Scientist: The target is a phage protein: MKIKIEKEMNLPELIQWAWDNPKLSGNKRFYSNDVERNCCVTFDVDSILCNVTGYVSINDKFTVQEEI

The starting antibody Fv, numbered sequentially along each chain, is: VH: EVQLLESGGGLVQPGGSLRLSCAASGFTFSDYSMAWVRQAPGKGLEWVSLLRAKTGSTYYADSVKGRFTISRDNSKNTLFLQMNRLRVEDTAVYFCVRLARYSIGVADLWGRGTLVTVSS VL: DIQMTQSPSTLSASVGDRVTMTCRASQTIYGLLAWYQQKPGKAPKLLIYQASKLQSGIPSRFSGSGSGTEFTLTISSLQPDDVATYYCQQNFRPATFGLGTKVEIK

Predicted starting complex, target first:
Amino acid sequence: MKIKIEKEMNLPELIQWAWDNPKLSGNKRFYSNDVERNCCVTFDVDSILCNVTGYVSINDKFTVQEEI
Amino acid sequence: EVQLLESGGGLVQPGGSLRLSCAASGFTFSDYSMAWVRQAPGKGLEWVSLLRAKTGSTYYADSVKGRFTISRDNSKNTLFLQMNRLRVEDTAVYFCVRLARYSIGVADLWGRGTLVTVSS
Amino acid sequence: DIQMTQSPSTLSASVGDRVTMTCRASQTIYGLLAWYQQKPGKAPKLLIYQASKLQSGIPSRFSGSGSGTEFTLTISSLQPDDVATYYCQQNFRPATFGLGTKVEIK
């Protein structure tokens, strides 16, 4: 059983992480930790194209899971 | 000292091939994504190719897809660009760049460049 | 792809002047913009990343601002050493550069 950890990231960090982890990020939806924002960040299957629906600022935070 | 040194440029006829090399020193080469950026004489900058450190995934500009191949040898701290089927419009200074780990796509270290001239 | 439009293409000013140049993206890039300085015959040098963050070793007279689609690079007091071409670069999708703003001394 692999250990999963959560990491909090802003938008630039999320995009960098997605580029480095295409299997974990491709076709996945990422929502801002601020529940008042109606927004979603997605990446194509190769994590080359980043798509944003709704309002996101560069300082919004997102939580991703990584395995150790 | 932290540096990138390109080599392998020169004069080549259209349809020919060249292989560019970029020797890295002063940092842990295998930790960094790398790229090639070119500049035609008197013109602006153009991204040519990127090679991601962790995944080995590559990106190529549409103008070079199928003709250029980026690669690296981490044991030799060297980045390569194999350029095939060269065209006159590929004439440029080619810069080796290191991509920053603190901000996506940002080139925080540049080599001096190597000139590639494609002329009949 | 995201097009980057820089203006003006050439900017002439006197030593000590405050100079401002702009970079506009064809769609929002959420502040994922870098500025580079290139002096004649030299490789580019990173000045600003993430629209407003000053790279280590860059003089404080350089500053960047903007978000979304419109960004500015400002030199608060132009120096002779600042004669160069300045390029913006978006980092939201596979990178693209603007065509540059050439800064000259009158």
């Amino acid at each position: 059983m692999k250990i999963k950890i959560e990491k909090e990231m802003n938008l630039p960090e999320l995009i960098q992480w997605a580029w480095d982890n295409p299997k974990l990020s491709g076709n996945k939806r990422f929502y801002s930790n601020d529940v008042e924002r109606n927004c979603c960040v997605t990446f194509d299957v190769d994590s080359i194209l980043c798509n944003v629906t709704g309002y996101v600022s560069i300082n919004d935070k997102f939580t991703v899971q990584e395995e150790i | 000292e932290v540096q990138l040194l390109e080599s392998g440029g020169g004069l080549v006829q259209p349809g020919g091939s060249l292989r560019l090399s970029c020797a890295a020193s002063g940092f842990t080469f295998s930790d960094y994504s790398m790229a090639w950026v070119r500049q035609a004489p008197g013109k602006g900058l153009e991204w040519v190719s990127l090679l991601r450190a962790k995944t080995g995934s590559t990106y190529y500009a549409d103008s070079v897809k199928g003709r250029f191949t980026i690669s690296r040898d981490n044991s030799k701290n060297t980045l390569f660009l194999q350029m095939n089927r060269l065209r006159v419009e590929d004439t440029a200074v080619y810069f080796c760049v290191r991509l920053a780990r603190y901000s996506i796509g940002v080139a925080d270290l540049w080599g001096r460049g190597t000139l590639v001239t494609v002329s009949s | 792809d995201i097009q980057m439009t820089q203006s003006p293409s050439t900017l002439s000013a006197s030593v000590g002047d405050r100079v401002t140049m702009t970079c506009r993206a064809s769609q929002t890039i959420y502040g994922l913009l870098a500025w580079y300085q290139q002096k004649p015959g030299k490789a580019p040098k990173l000045l600003i990343y993430q629209a407003s963050k000053l790279q280590s070793g860059i003089p404080s007279r350089f500053s960047g601002s903007g978000s979304g689609t419109e960004f500015t690079l400002t030199i608060s007091s132009l120096q002779p050493d600042d004669v160069a071409t300045y390029y913006c670069q978006q980092n939201f999708r596979p990178a693209t550069f603007g065509l540059g703003t050439k800064v000259e001394i009158k």

Colleague: All structures and binding outcomes here are computed, with no experimental measurements behind them.

Scientist: With H: and L: marking the antibody's heavy and light chains, and target residues unprefixed, could L:Y30H with L:L32G boost binding?

Colleague: No, they likely reduce it, so we keep the starting design. Both mutations shrink side chains in CDR-L1, but neither design settles into a reliable placement on the target, so contacts cannot explain the drop.

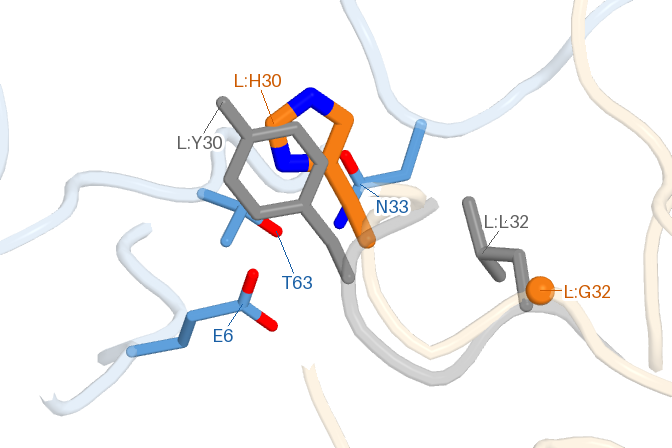
L:Y30H and L:L32G near target E6, N33 and T63, with the old binder laid onto the new pose, old side chains gray, new ones orange and target residues blue. Throughout, dashed lines are the polar contacts of just the one model drawn; a bond that most other predictions lack is treated as absent in the text.

Scientist: Do H:L50I, H:I104P and L:R93N disrupt association?

Colleague: No, they are predicted to promote it, making this the best design so far. A defined binding pose emerges. H:P104 in CDR-H3 rests against the target's helical P12, I15 and Q16. L:N93 in CDR-L3 lies against L49 and C50 and hydrogen-bonds to the C50 backbone, while H:I50 makes no consistent contact. Proline's compact ring may suit the helix surface and stiffen the loop, though no mutation is tested alone.

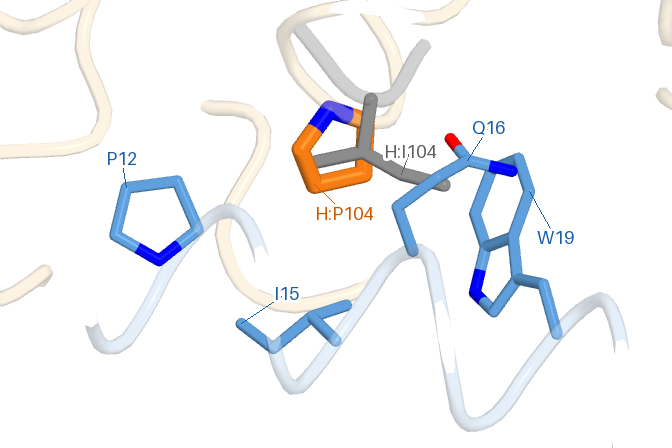
H:I104P with target P12, I15, Q16 and W19.

Scientist: How does a candidate with H:L99W, H:R101Q and L:L32M look?

Colleague: Poor; predicted binding deteriorates sharply, and we discard it. In the best design so far, H:L99 in CDR-H3 meets W19, H:R101 grazes Q16, and L:L32 sits against L11, P12 and I58. The candidate has no dependable pose. Tryptophan may crowd W19, or flexible methionine may fit less snugly than leucine.

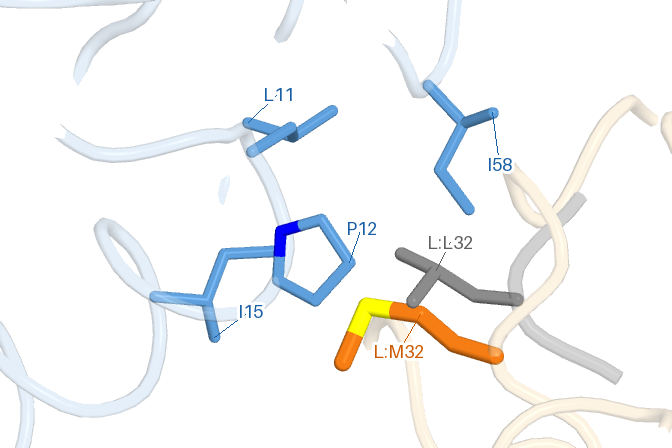
L:L32M with target L11, P12, I15 and I58.

Scientist: Rate H:R52K, H:K54A and L:N93V: helps, hurts, or neutral?

Colleague: The set helps predicted binding and becomes the best design so far. In CDR-H2, H:R52 hydrogen-bonded to the S47 backbone. H:K52 instead bonds to the backbones of W19 and D46, still lying against W19 and I48. H:S33 gains a hydrogen bond and close contact with W19, and H:S57 now bonds to D46. L:V93 gives up the C50 bond and nestles against I48 and L49, a sensible match for a nonpolar side chain.

There are losses too: H:A54 lacks the lysine's contact with D20, L:F92 leaves V52, and L:P94 leaves L49. The new hydrogen bonds and nonpolar fit plausibly outweigh them.

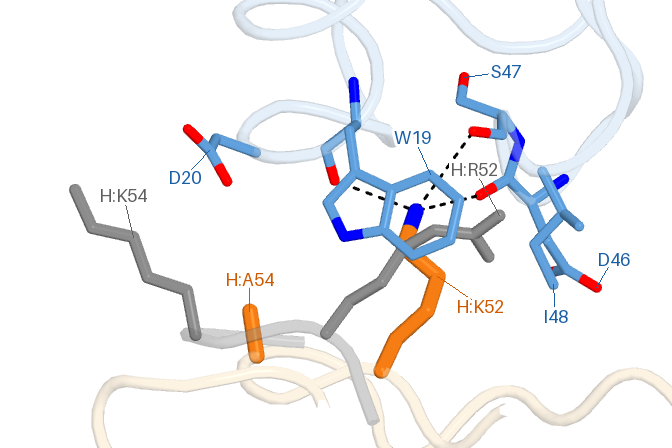
H:R52K and H:K54A with target W19, D20, D46, S47 and I48.

Scientist: Could H:Y59H, H:P104S and L:L32I boost affinity?

Colleague: No, they likely reduce it greatly, so none is kept. H:Y59 covered I48, H:P104 met P12, I15 and Q16, and L:L32 touched P12. The model can no longer place the antibody reliably. Histidine and serine offer less nonpolar surface, which may matter against these largely hydrophobic partners.

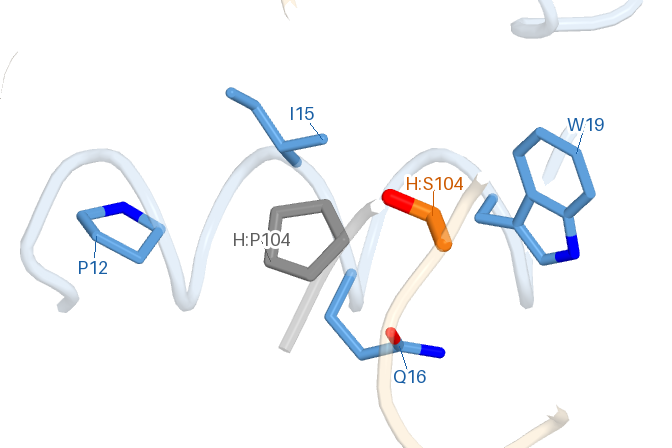
H:P104S with target P12, I15, Q16 and W19.

Scientist: Do H:K52R, L:I29V and L:V93R disrupt association?

Colleague: Yes, severely in the prediction, and we leave them behind. H:R52 keeps the D46 backbone bond but loses the one to W19, and touches W19 and P22 instead of W19 and I48. The hydrogen bonds from H:S33 and H:S57 also vanish. L:R93 stays on L49 and bonds to N51 and the C50 backbone, but releases I48. L:F92 regains V52, and L:29 makes no lasting contact as either residue. The new contacts apparently cannot replace those lost around W19, D46 and I48.

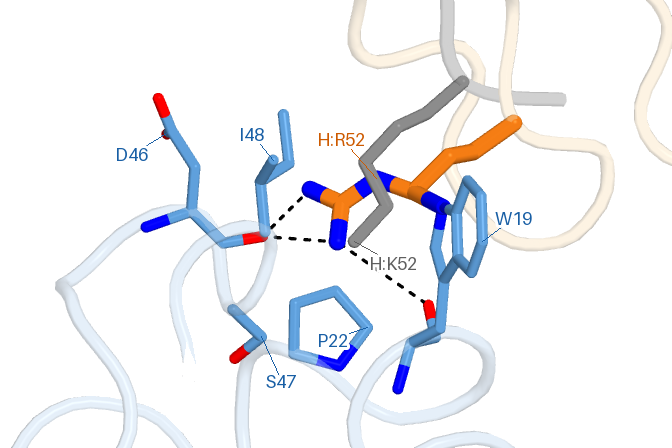
H:K52R with target W19, P22, D46, S47 and I48.

Scientist: How do H:P104Y, L:Y30I and L:Q50W look?

Colleague: Poor; modelled binding falls steeply, so the best design so far stands. L:Y30 lay across L11, V52 and V56, while H:P104 and L:Q50 in CDR-L2 both touched P12. No trustworthy pose remains. Large rings may crowd P12, and isoleucine may not span the patch that tyrosine covered.

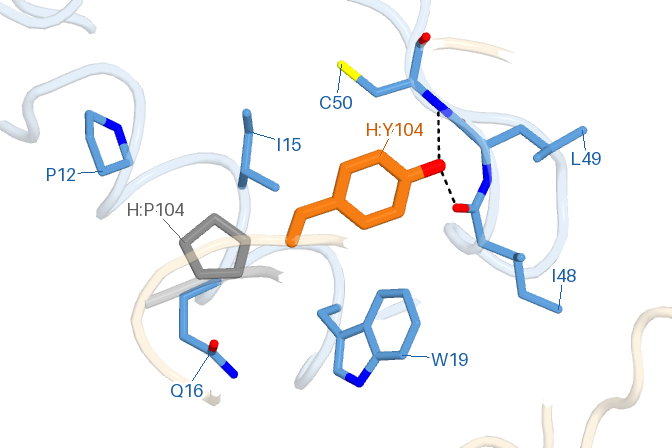
H:P104Y with target P12, I15, Q16, W19, I48, L49 and C50.

Scientist: Rate H:K52T, H:R101N and H:P104D.

Colleague: They hurt predicted binding badly and are dropped. The pose becomes uncertain, so we cannot tell what replaces the old contacts. Threonine is probably too short for the backbone bonds of H:K52, and aspartate would put a charge beside nonpolar P12 and I15. H:R101 only brushed Q16.

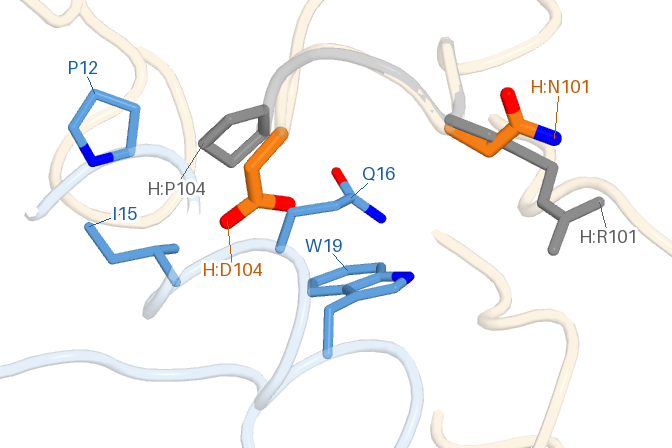
H:P104D and H:R101N laid onto the earlier design's pose, with target P12, I15, Q16 and W19.

Scientist: Could H:K52R and L:V93R boost binding without L:I29V?

Colleague: No, they likely weaken it greatly, and neither is kept. This time there is no convincing pose, so the arginine pair is enough to do the damage. Their bulky charged ends may fit poorly where H:K52 reached the W19 and D46 backbones and L:V93 met I48 and L49. The pair doesn't reveal which matters more.

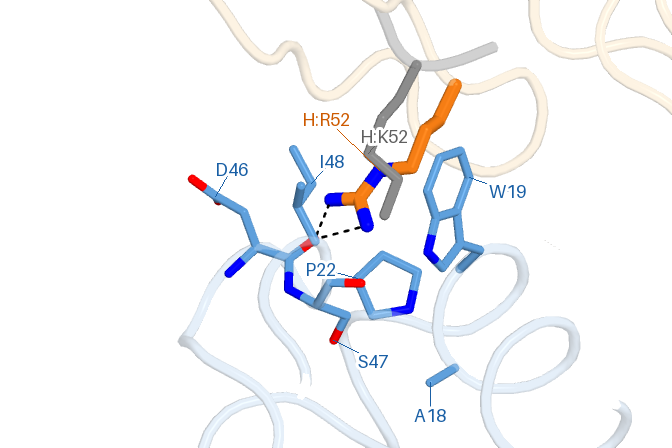
H:K52R with target A18, W19, P22, D46, S47 and I48.

Scientist: Do H:T55G and L:Y30F disrupt association?

Colleague: No, association is predicted to improve, and this is now the best design so far. L:F30 covers L11, V52 and V56 just as tyrosine did. H:T55 in CDR-H2 skimmed P22, whereas glycine has no regular partner. The contacts hardly change and don't explain the gain. Removing a hydroxyl may suit the hydrophobic patch, or glycine may ease the loop's turn.

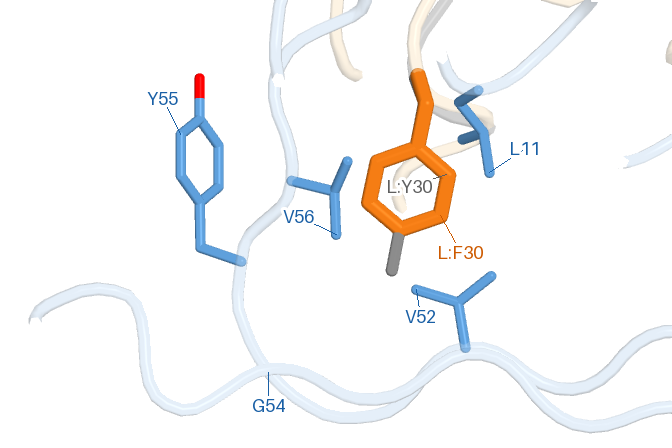
L:Y30F with target L11, V52, G54, Y55 and V56.

Scientist: How do H:S57M, H:P104L and L:L32A look?

Colleague: Poor; predicted binding is far weaker, and we pass on them. The antibody has no settled position. Methionine lacks the hydroxyl that lets H:S57 bond to D46, and alanine may fall short of P12. Leucine is nonpolar, as P12 and I15 are, but cannot constrain the backbone as H:P104 does.

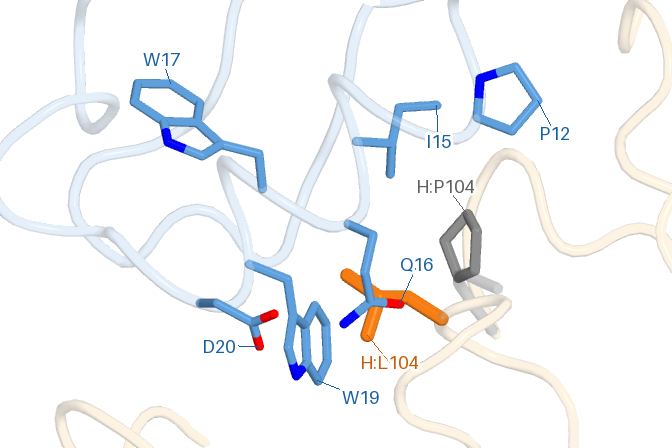
H:P104L laid onto the earlier design's pose, with target P12, I15, Q16, W17, W19 and D20.

Scientist: Rate H:K52R, H:P104S and L:P94F.

Colleague: They hurt considerably in the model, so none carries forward. L:P94 had no persistent target contact, though it may shape CDR-L3. The other mutations replace the lysine bonded to W19 and D46 and the proline against P12 and I15. With the resulting pose unresolved, the cause stays open.

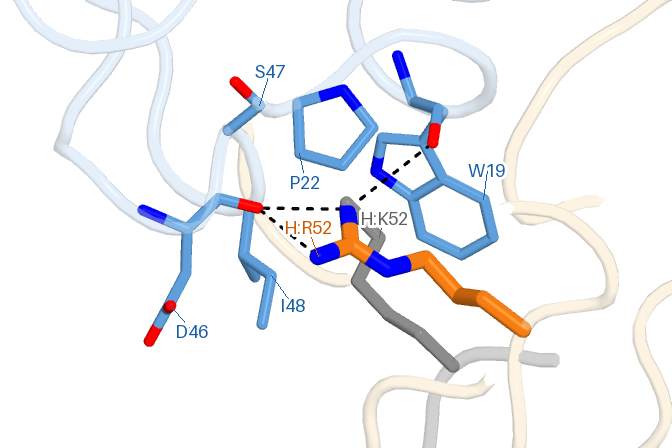
H:K52R with target W19, P22, D46, S47 and I48.

Scientist: Could L:L32F, L:F92I and L:V93A boost affinity?

Colleague: No, a large drop is expected, and we set them aside. L:L32 touched P12, L:F92 lay against I15 and C50, and L:V93 met I48 and L49. All the replacements are nonpolar, yet no reliable pose survives. That suggests side-chain size and shape matter here as well as hydrophobicity.

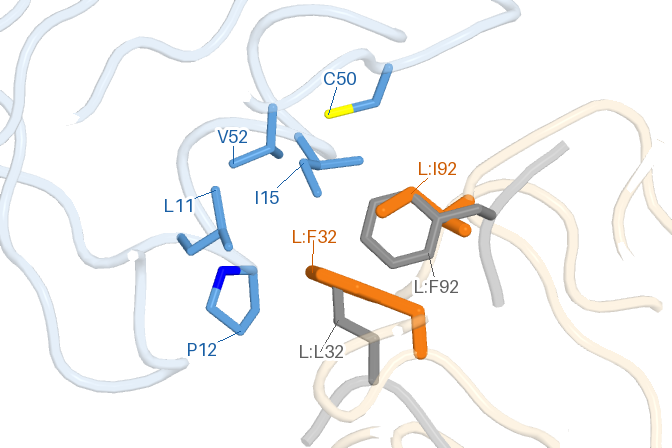
L:L32F and L:F92I with target L11, P12, I15, C50 and V52.

Scientist: Do H:S57R and H:S103Y disrupt association?

Colleague: Yes, strongly by prediction, so both serines stay. H:S57 sat against D46 and hydrogen-bonded to it, while H:S103 only skirted Q16. The candidate lacks a clear binding mode. Arginine could in principle pair with aspartate, but may be too long for a gap that serine bridges. Tyrosine's bulk could also be responsible.

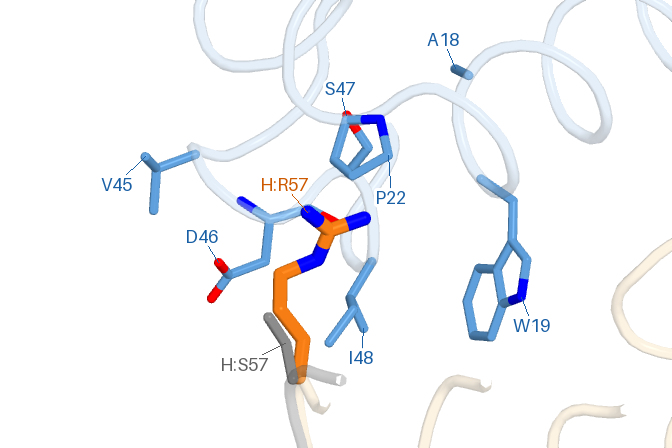
H:S57R laid onto the earlier design's pose, with target A18, W19, P22, V45, D46, S47 and I48.

Scientist: How do H:R101K, H:P104W and L:F30P look?

Colleague: Poor; computed binding worsens greatly, and they go no further. The placement is again doubtful. H:R101K keeps the charge at a marginal contact with Q16. More drastically, tryptophan may overfill the space by P12 and I15, and proline removes the aromatic ring covering L11, V52 and V56.

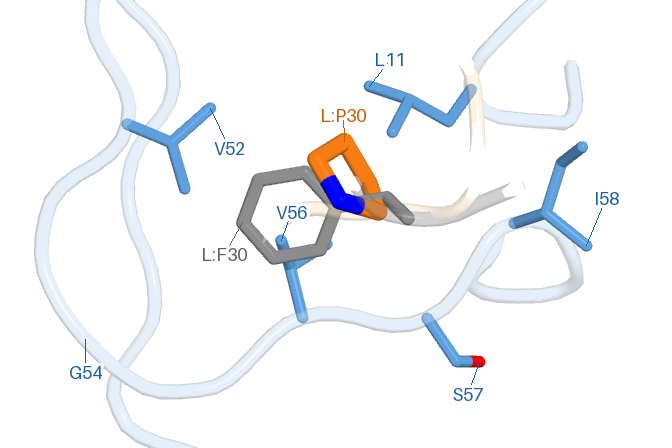
L:F30P with target L11, V52, G54, V56, S57 and I58.

Scientist: Rate H:K52H, H:T58W and L:L32Y.

Colleague: They hurt predicted binding heavily and are not retained. No credible pose is found. Histidine probably lacks lysine's reach to the W19 and D46 backbones. The other mutations add large rings where H:T58 brushed I48 and L:L32 touched P12, so crowding is also possible.

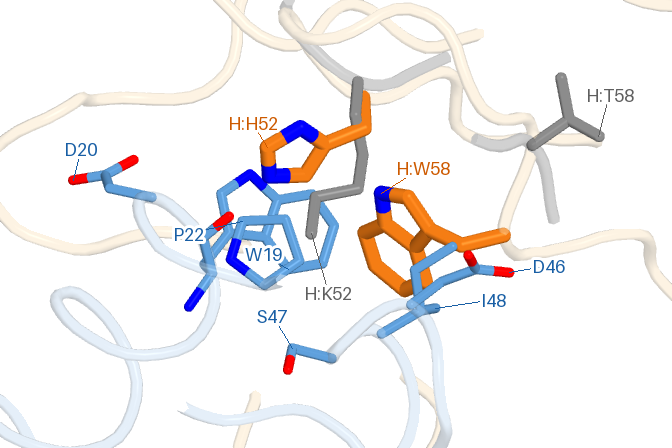
H:K52H and H:T58W laid onto the earlier design's pose, with target W19, D20, P22, D46, S47 and I48.

Scientist: Could H:K52R and H:P104S boost binding with L:P94 left intact?

Colleague: No, they likely reduce it sharply, and we keep neither. The pose is unreliable even without L:P94F. Disturbing both the lysine's backbone bonds and the proline's fit against P12 and I15 appears sufficient, though their separate effects remain unknown.

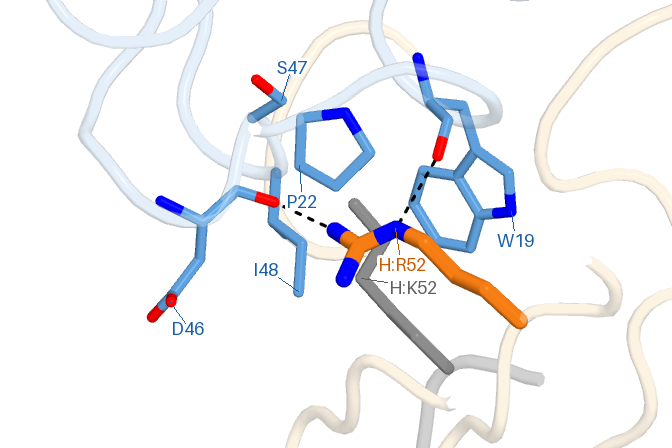
H:K52R with target W19, P22, D46, S47 and I48.

Scientist: Which design comes out best overall?

Colleague: The one carrying H:L50I, H:R52K, H:K54A, H:T55G, H:I104P, L:Y30F and L:R93V. Its predicted binding is far better than the start's, although confidence in the interface is only moderate. Its sequence is: VH: EVQLLESGGGLVQPGGSLRLSCAASGFTFSDYSMAWVRQAPGKGLEWVSILKAAGGSTYYADSVKGRFTISRDNSKNTLFLQMNRLRVEDTAVYFCVRLARYSPGVADLWGRGTLVTVSS VL: DIQMTQSPSTLSASVGDRVTMTCRASQTIFGLLAWYQQKPGKAPKLLIYQASKLQSGIPSRFSGSGSGTEFTLTISSLQPDDVATYYCQQNFVPATFGLGTKVEIK

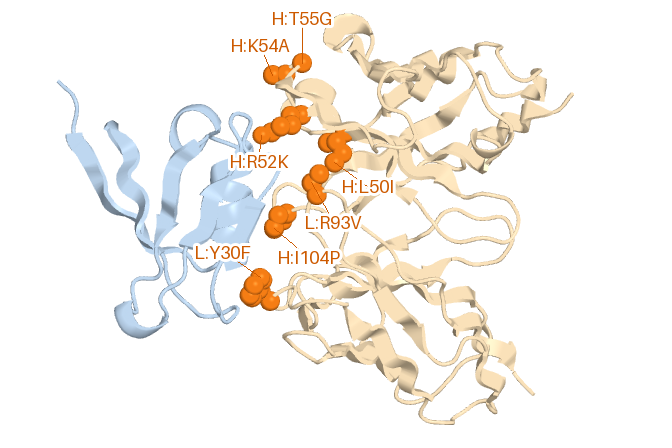
The final complex, with the target pale blue, the binder pale orange and side chains differing from the start as orange spheres.

Scientist: What does this target want from a binder?

Colleague: The predictions favor closely fitted nonpolar side chains, supported by well-placed hydrogen bonds. On the helical surface, W19 is surrounded by aliphatic H:I50 and H:L99 and hydrogen-bonded by small H:S33. Compact H:P104 meets P12 and I15, with L:L32 and L:Q50 also against P12. Aromatic rings cover the neighboring patches: L:F30 on L11, V52 and V56, and L:F92 on I15 and C50. At the target loop, they favor H:Y59 on I48, small hydrophobic L:V93 on I48 and L49, short polar H:S57 at D46, and slender H:K52 reaching the W19 and D46 backbones.

They disfavor replacing H:P104 or H:K52, even with arginine for that lysine, as well as adding bulk around P12 or D46 and trimming the aromatic rings. Because the mutations always come in groups, these preferences are inferred from combinations and remain uncertain for any single position.